# Nanobody mutations at the surface of a bacterial ABM domain

The target is a bacterial ABM domain-containing protein.

Target sequence: MVTKGLYVAFEAKPGLEGAVADFLKAGLSIVNKERDTTAWFALEMGPAKFGIFDVFEKEDGRDFHLNGDLAKLLFSRADELFSSPPVVQKLDVIASKLP

Starting nanobody, numbered sequentially along the chain: QVQLQESGGGLVQAGGSLRLSCAASGNISNILITGWYRQAPGKERELVASILMYGLTAYADSVKGRFTISRDNAKNTVYLQMNSLKPEDTAVYYCAASDIMRIGDPRLREEDVDYWGQGTQVTVSS

Predicted starting complex, target first:
């Protein structure tokens, strides 16, 4: 049962929307190796707007993900790809349905 | 529900020191950034200092070199050590915290604040 969430929002620099989408799609292979990341979604949210929403059973899995390889890569490329600092929000999951 | 409780305010002579504490309780696992705001009478509220959960800090220019923000994770408490106090530091000091951070930016933005303390008065006499 998932209890913890993480939401990250990005805005791509003009002309880099495709590069951001490609970066997020490539991130799936990294996150598939994270046993404690229960579900992970890369999202298009409007013109130049993207997000990641993911959920975890426990705080430890969320903290592992925040310090993981995808997060490090995102941080290292943030100035290249995004118009402003990505916004990270920690969440409690109050209701969920997963397969 | 998160509660932030400030302590350590008071009256001090110019040149003196005070240490403010902000103890967090309740459902605090989502907090990503904590900081201190202050508001003097007739002035806008301003950020004094902030600290991300992993230690990166920011300070207002007016307090750099005199104030230090730190955290004790075991006590869920953030401290503001205020040295070389000036009459201009007289204000109500508010603890503030957020479940939001901005990657690479340790400044706590007022629009991001989710939780406010009740405030503690600091008065610096000449």
């Amino acid at each position: 049962m998932v209890t913890k969430g993480l939401y990250v929002a990005f805005e791509a620099k003009p002309g880099l929307e495709g590069a951001v989408a490609d970066f997020l799609k490539a991130g799936l292979s990294i996150v598939n190796k994270e046993r404690d990341t229960t579900a992970w979604f890369a999202l298009e949210m409007g013109p130049a707007k993207f997000g990641i929403f993911d959920v975890f059973e426990k705080e430890d899995g969320r903290d592992f993900h925040l310090n993981g390889d995808l997060a490090k890569l995102l941080f290292s490329r943030a100035d290249e790809l995004f118009s402003s600092p990505p916004v990270v929000q920690k969440l409690d999951v109050i209701a969920s349905k997963l397969p | 529900q998160v509660q932030l409780q400030e302590s350590g305010g008071g009256l001090v002579q110019a040149g003196g020191s005070l240490r403010l504490s902000c103890a967090a309780s309740g459902n605090i696992s989502n907090i990503l950034i904590t900081g201190w705001y202050r508001q003097a009478p007739g002035k806008e509220r301003e950020l004094v200092a902030s600290i991300l959960m992993y230690g990166l800090t920011a300070y207002a220019d007016s307090v750099k070199g005199r104030f230090t923000i730190s955290r004790d994770n075991a006590k869920n408490t953030v401290y503001l050590q205020m040295n070389s106090l000036k009459p201009e530091d007289t204000a109500v000091y508010y603890c503030a915290a957020s479940d939001i951070m901005r990657i690479g930016d340790p400044r706590l933005r007022e629009e991001d604040v989710d939780y406010w303390g009740q405030g503690t008065q600091v008065t610096v006499s000449s």

All structures and outcomes here come from computational prediction, and none has been tested experimentally.

## The CDR3 and CDR1 loops

The first mutant is D99Y+R102F+I103F+G104F, in CDR3. In the parent sequence, D99 and I103 form main-chain hydrogen bonds with target K90 and P86, respectively. I103 also rests against target F75 and V88, R102 lies along target V87, and G104 grazes target F75. The change is predicted to diminish binding sharply. No reliable pose emerges, perhaps because so many aromatic rings crowd a loop that must lie close to the target's strand.

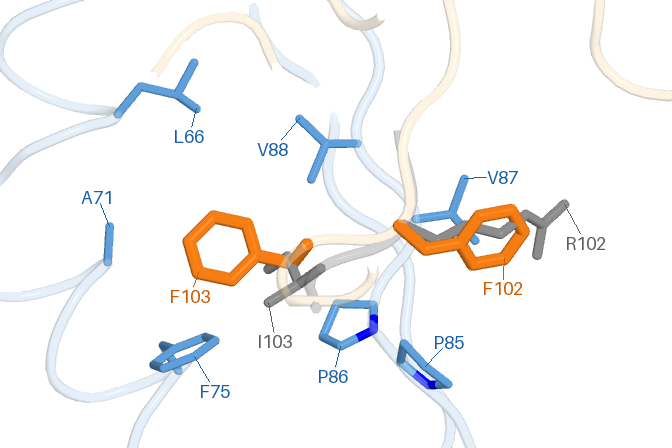
I103F and R102F near target F75, P86, V87 and V88, with old side chains in gray, new ones in orange and target residues in blue. Each close-up shows one of several predicted models, with close polar atoms joined by dashes; the text follows the consensus of the predictions, so the two can differ.

S29Y+N30F alters CDR1, where S29 hydrogen-bonds to target K4 and touches E59, while N30 hydrogen-bonds to target R62 and D92 and leans on K90. This mutant is far inferior by the score. Its placement is also uncertain. Large rings probably suit this charged patch less well than small polar groups, and phenylalanine cannot replace the side-chain hydrogen bonds of asparagine.

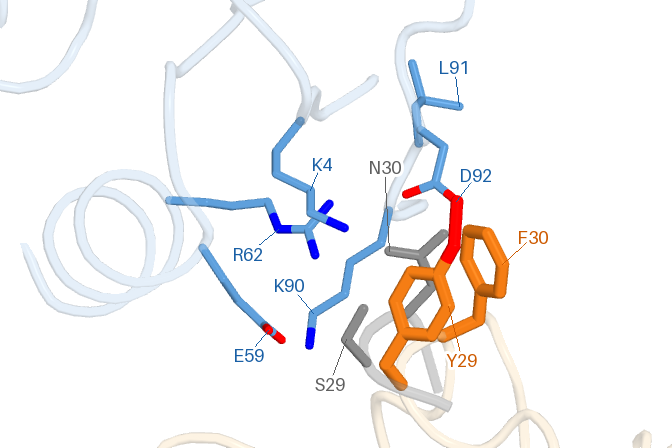
S29Y and N30F beside target K4, E59, R62, K90 and D92.

I100V shortens a CDR3 side chain that sits against target Q89. The mutation is predicted to be neutral, and the parent sequence stays. Valine keeps the same contact, suggesting that the extra carbon of isoleucine contributes little.

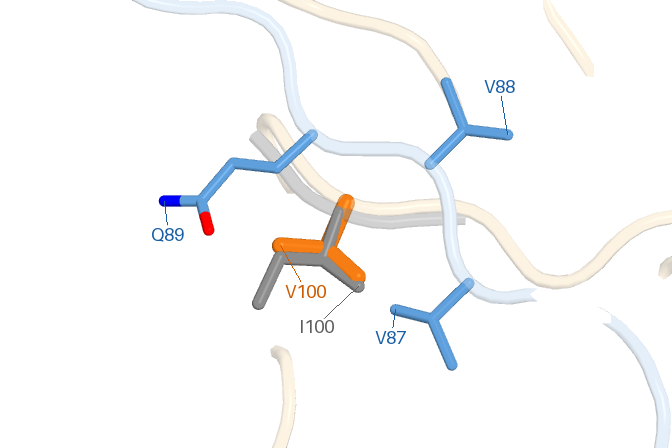
I100V next to target V87, V88 and Q89.

I100G+I103V removes the side chain facing target Q89 and trims the one nestled among target F75, P86 and V88. Affinity is expected to fall steeply. The model cannot settle on a pose. Glycine may make the loop too flexible, or valine may underfill the hydrophobic patch; the pair does not separate these explanations.

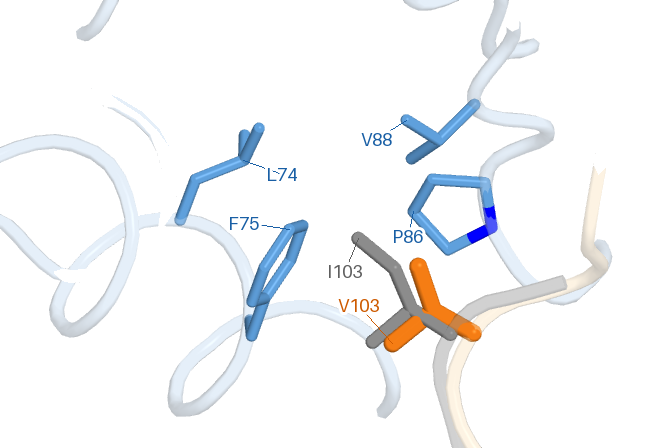
I103V among target L74, F75, P86 and V88.

D99Q+I100T changes the residue whose backbone pairs with target K90 and its neighbor against target Q89. It is a better predicted binder and becomes the parent sequence. Q99 retains the pairing and adds a hydrogen bond to the backbone of target K90, while T100 still meets target Q89. The added bond, removal of a negative charge near target D92, or a more polar partner for target Q89 could each help.

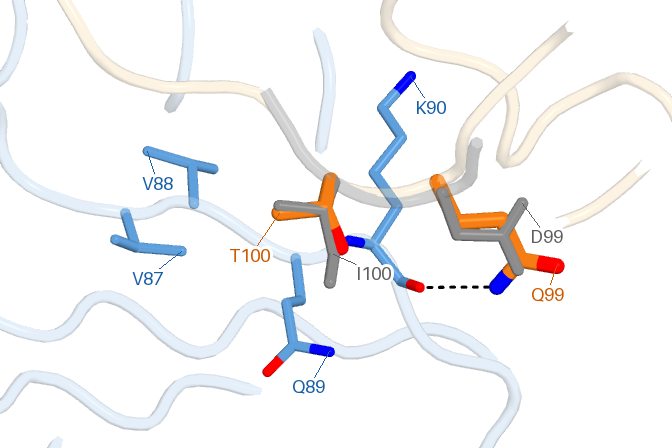
D99Q and I100T along target V87, V88, Q89 and K90.

## CDR2 and the loops beside it

L52D replaces a CDR2 leucine that has no persistent contact with the target. It is predicted to boost binding and is carried forward. D52 makes no lasting contact either, but other binder residues shift. Y54 now hydrogen-bonds to the backbone of target L66 and meets F75, D105 reaches target P85, and M101 loses its packing against target V88. The benefit appears indirect, possibly through a change in how the loops sit.

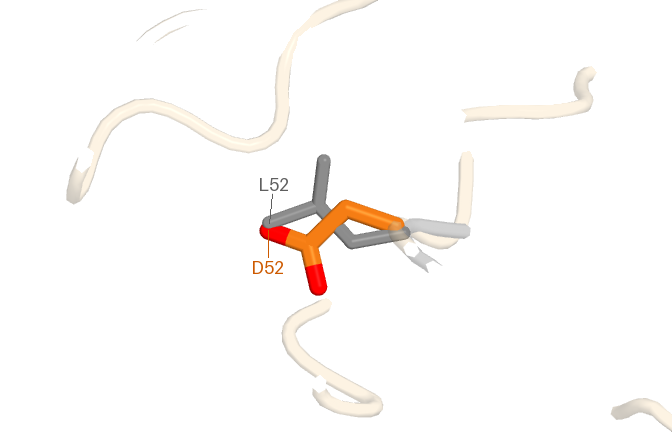
L52D, with no target residue close enough to be drawn.

Next comes L32D+Q99I+R102I+I103M. In the parent sequence, L32 spans target V88, Q89 and K90, Q99 bonds to the backbone of target K90, R102 touches target V87, and I103 occupies the patch around target F75. The combination is predicted to be deleterious. D32 retains only target K90, I99 keeps just the main-chain pairing, I102 shifts to target P85, and M103 extends to target L74. Despite gains elsewhere, Y54 loses target F75, D105 loses target P85, and S29 loses its backbone bond to target K90. Those losses may outweigh the gains.

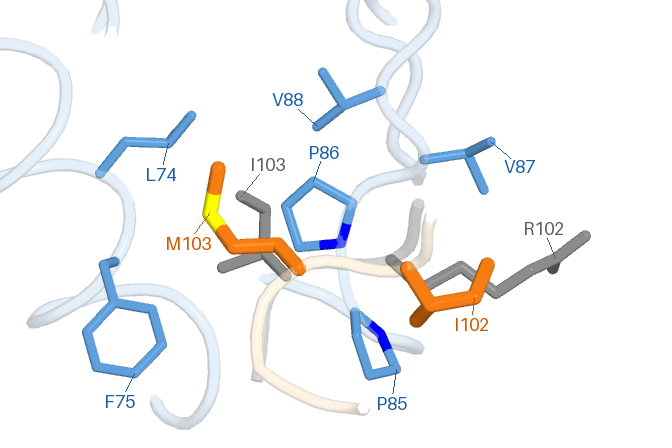
I103M and R102I near target L74, F75, P85, P86, V87 and V88.

L32A+M53I+Q99N+M101F involves all three loops. L32 covers target V88 through K90, M53 rests on target L66, and Q99 and M101 pair with the backbones of target K90 and V88, respectively. The mutant is superior by the score and takes over as the parent sequence. A32 touches only target K90, and I53 brushes target L66 and K90. N99 and F101 preserve the strand pairing, with F101 restoring packing against target V88. Binder N30 gains target L91, while S29 leaves target E59. Smaller neighbors may make room for the phenyl ring, though no single mutation can be credited.

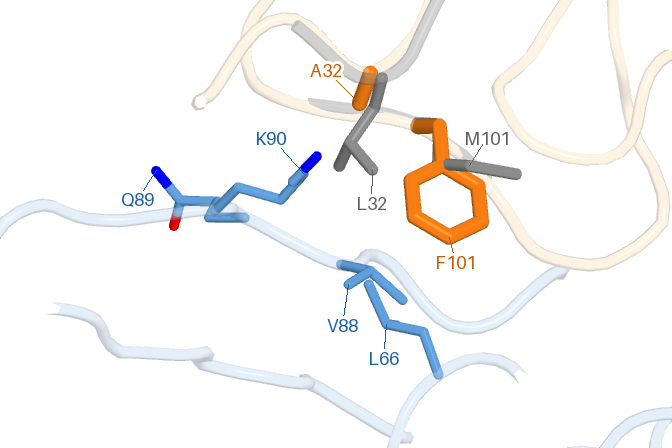
M101F and L32A around target L66, V88, Q89 and K90.

In I31N+Y54K+F101L+G104L, the outgoing I31 and G104 only skim target K90 and F75, respectively. Y54 engages target L66 and F75, and F101 lies against target V88. The result is a much poorer predicted binder. K54 hydrogen-bonds to target N67 in place of the tyrosine's contacts, and L101 keeps its backbone bond but loses the packing. N31 remains peripheral and L104 finds no stable partner. Binder A32, I103 and D105 also lose contacts. Removing both rings plausibly leaves the hydrophobic surface poorly covered.

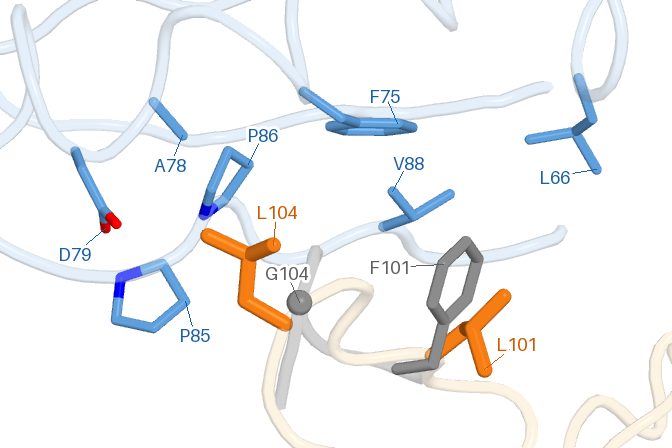
F101L and G104L near target L66, F75, P85, P86 and V88.

## Around target K90

N99R puts a long, positive side chain on the residue that pairs with the backbone of target K90. Predicted binding is essentially unchanged, so N99 remains. Arginine preserves the pairing and adds a hydrogen bond to that same backbone. An extra bond here evidently need not improve the design, which also cautions against crediting the one made earlier by Q99.

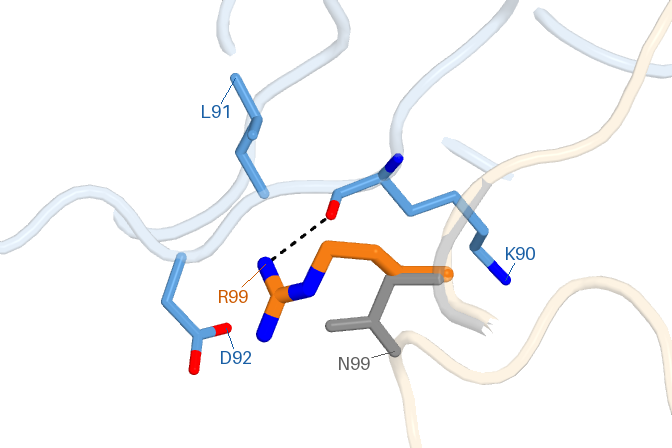
N99R alongside target K90, L91 and D92.

S29V+I31L+F101Y+G104Q changes S29, which hydrogen-bonds to target K4 and, through its backbone, to R62 and K90. It also replaces F101 at target V88, and I31 and G104 at the fringes of target K90 and F75. These mutations are expected to reduce affinity greatly. V29 keeps the backbone bonds and touches target E59 but loses K4. L31 and Y101 behave much like their predecessors, and Q104 gains packing and a hydrogen bond at target F75. Losing the serine hydroxyl may matter, as may altered loop shape.

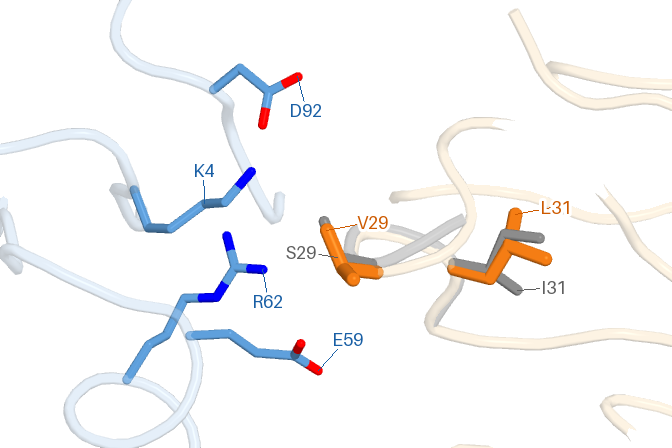
S29V and I31L near target K4, E59, R62 and D92.

A32D introduces a negative charge where alanine touches target K90. It is predicted to be strongly deleterious. D32 does form a salt bridge with that lysine, but binder S29 loses its backbone bond to it, as also happened in the earlier mutant containing D32. The aspartate may draw the lysine away from CDR1, and stripping water from a carboxylate near target V88 could cost more than the salt bridge returns.

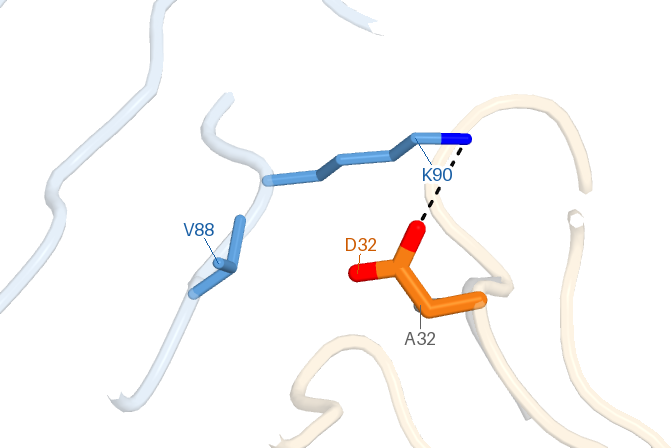
A32D beside target V88 and K90.

I31E replaces an isoleucine that makes only glancing contact with target K90. By the score, it is far inferior to the parent sequence. E31 is just as peripheral, and binder N99 even gains a hydrogen bond to the backbone of target K90, so the contacts do not explain the drop. Isoleucine may support the shape of CDR1, which would fit the poor showing of the mutants containing N31 and L31.

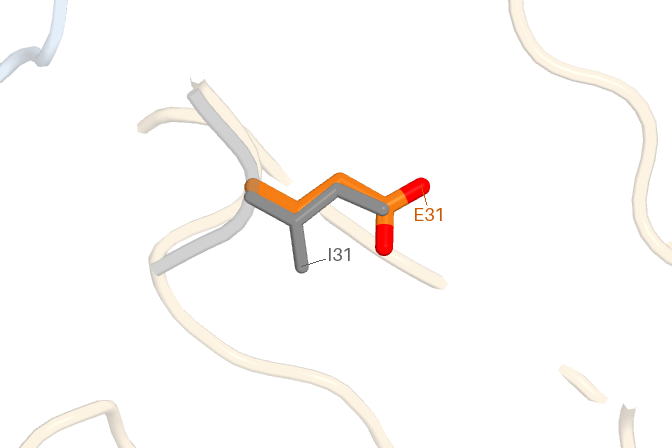
I31E, with no target residue near enough to appear.

## The target's helices and charged patch

S29G+N30K+A32P+Y54F changes the S29 and N30 pair that bonds to target K4, R62, K90 and D92. It also affects A32 against target K90 and Y54 against target L66 and F75. A large loss of binding is predicted. G29 merely brushes target E59, K30 trades the bonds to target R62 and D92 for a salt bridge with D63, and binder N27 loses target D92. P32 still meets target K90, but F54, lacking the hydroxyl, only grazes target L66 and N67. The new salt bridge seems a poor exchange for the polar network.

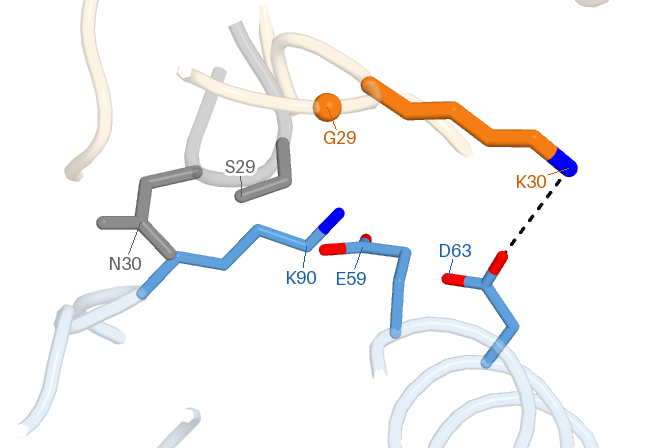
N30K and S29G near target E59, D63 and K90, with the old binder laid onto the new pose.

Y54V+N99L replaces the tyrosine that touches target L66 and F75 and bonds to the L66 backbone, along with the asparagine paired to target K90. This is a far poorer predicted binder. V54 keeps only target F75, while L99 preserves the strand pairing. New contacts from binder I31 to target K90 and from F101 to target F75 do not compensate. The lost grip on target L66 is a likely cause, although leucine at binder position 99 may contribute.

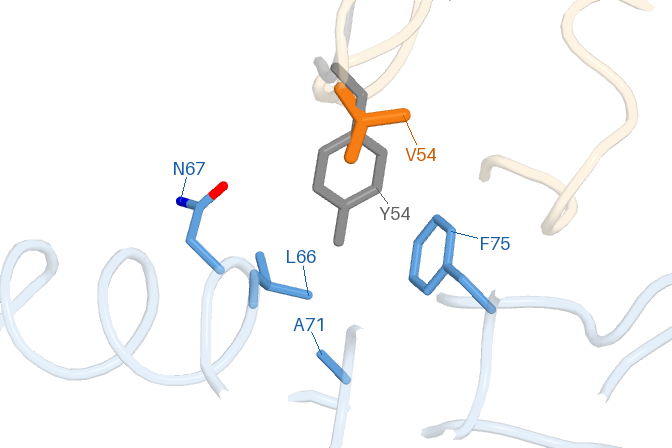
Y54V facing target L66, N67, A71 and F75.

N27D+A32F+Y54W+D105G alters the hydrogen bond from N27 to target D92, along with the contacts of A32 with target K90, Y54 with target L66 and F75, and D105 with target P85. Expected affinity drops substantially. D27 forms a salt bridge with target K4 but sits near the like-charged D92. W54 keeps target F75 and bonds to N67 instead of L66, and G105 loses contact. F32 spreads across target L66 and V88 through K90, while binder F101 loses its packing against V88. Charge repulsion and competition between rings are both plausible costs.

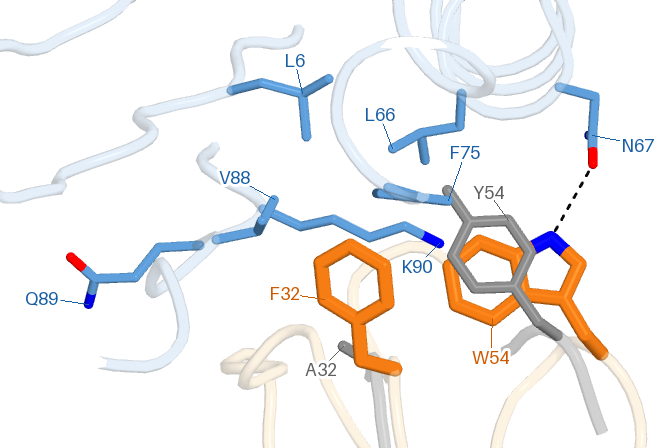
Y54W and A32F among target L66, N67, F75, V88, Q89 and K90.

S29R+N99Y+T100I+F101Y changes the serine bonded to target K4, R62 and K90, plus the CDR3 stretch running along target V88 through K90. It is predicted to diminish binding severely. R29 gains a salt bridge with target E59 but gives up K4 and R62. I100 keeps target Q89, and Y101 holds target V88 while reaching F75. Y99, however, loses the main-chain bond to target K90, and binder A32 and D105 lose their contacts. Weakening both the strand pairing and the CDR1 network probably accounts for the decline.

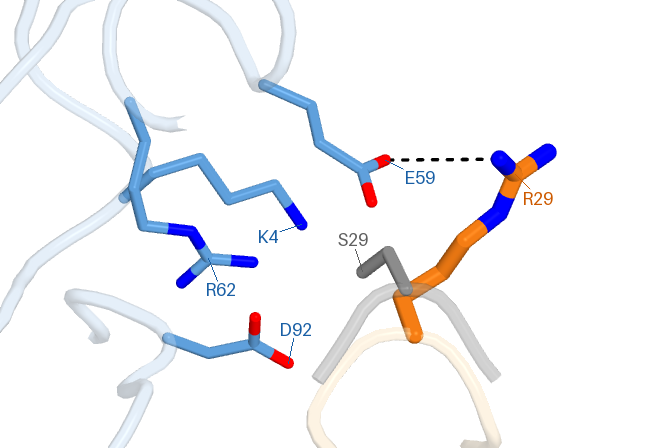
S29R near target K4, E59, R62 and D92.

## The overall design and the target's preferences

The best design carries L32A+L52D+M53I+D99N+I100T+M101F. It is a far better predicted binder than the starting nanobody, and its interface is modelled with confidence.

Final sequence: QVQLQESGGGLVQAGGSLRLSCAASGNISNIAITGWYRQAPGKERELVASIDIYGLTAYADSVKGRFTISRDNAKNTVYLQMNSLKPEDTAVYYCAASNTFRIGDPRLREEDVDYWGQGTQVTVSS

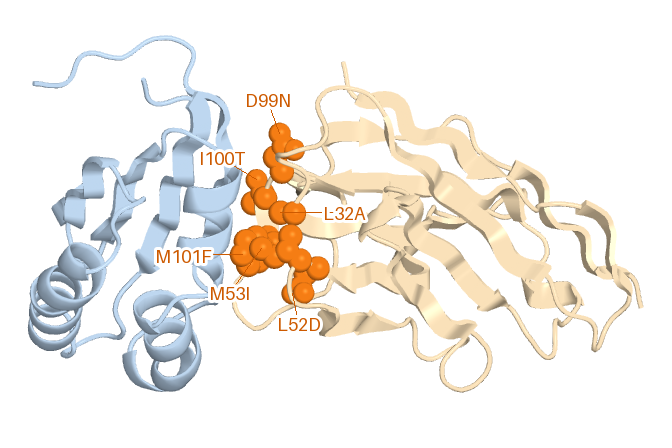
The whole final complex, with the target in pale blue, the binder in pale orange and side chains that differ from the start as orange spheres.

The predictions favor a CDR3 that runs along the target's strand, with the backbones of binder residues 99, 101 and 103 bonded to target K90, V88 and P86, respectively. Binder position 99 accepts polar asparagine, glutamine or arginine, and position 100 suits a branched side chain such as threonine, valine or isoleucine. R102 and D105 add contacts with target V87 and P85.

The target's hydrophobic surface at L66, L74, F75 and V88 is best covered by binder F101, I103 and Y54, with the tyrosine also bonding to the L66 backbone. The charged patch at target K4, R62 and D92 favors the small, neutral hydrogen-bonding residues N27, S29 and N30. Behind these contacts, the predictions prefer aspartate at binder position 52, isoleucine at 31 and alanine at 32, although the alanine was only introduced in combination.

The predictions argue against acidic residues at binder positions 31 and 32, crowding CDR3 with aromatic rings, and replacing Y54 or G104, though those last replacements always came with other mutations. Above all, they disfavor gaining a salt bridge at the expense of the existing hydrogen bonds.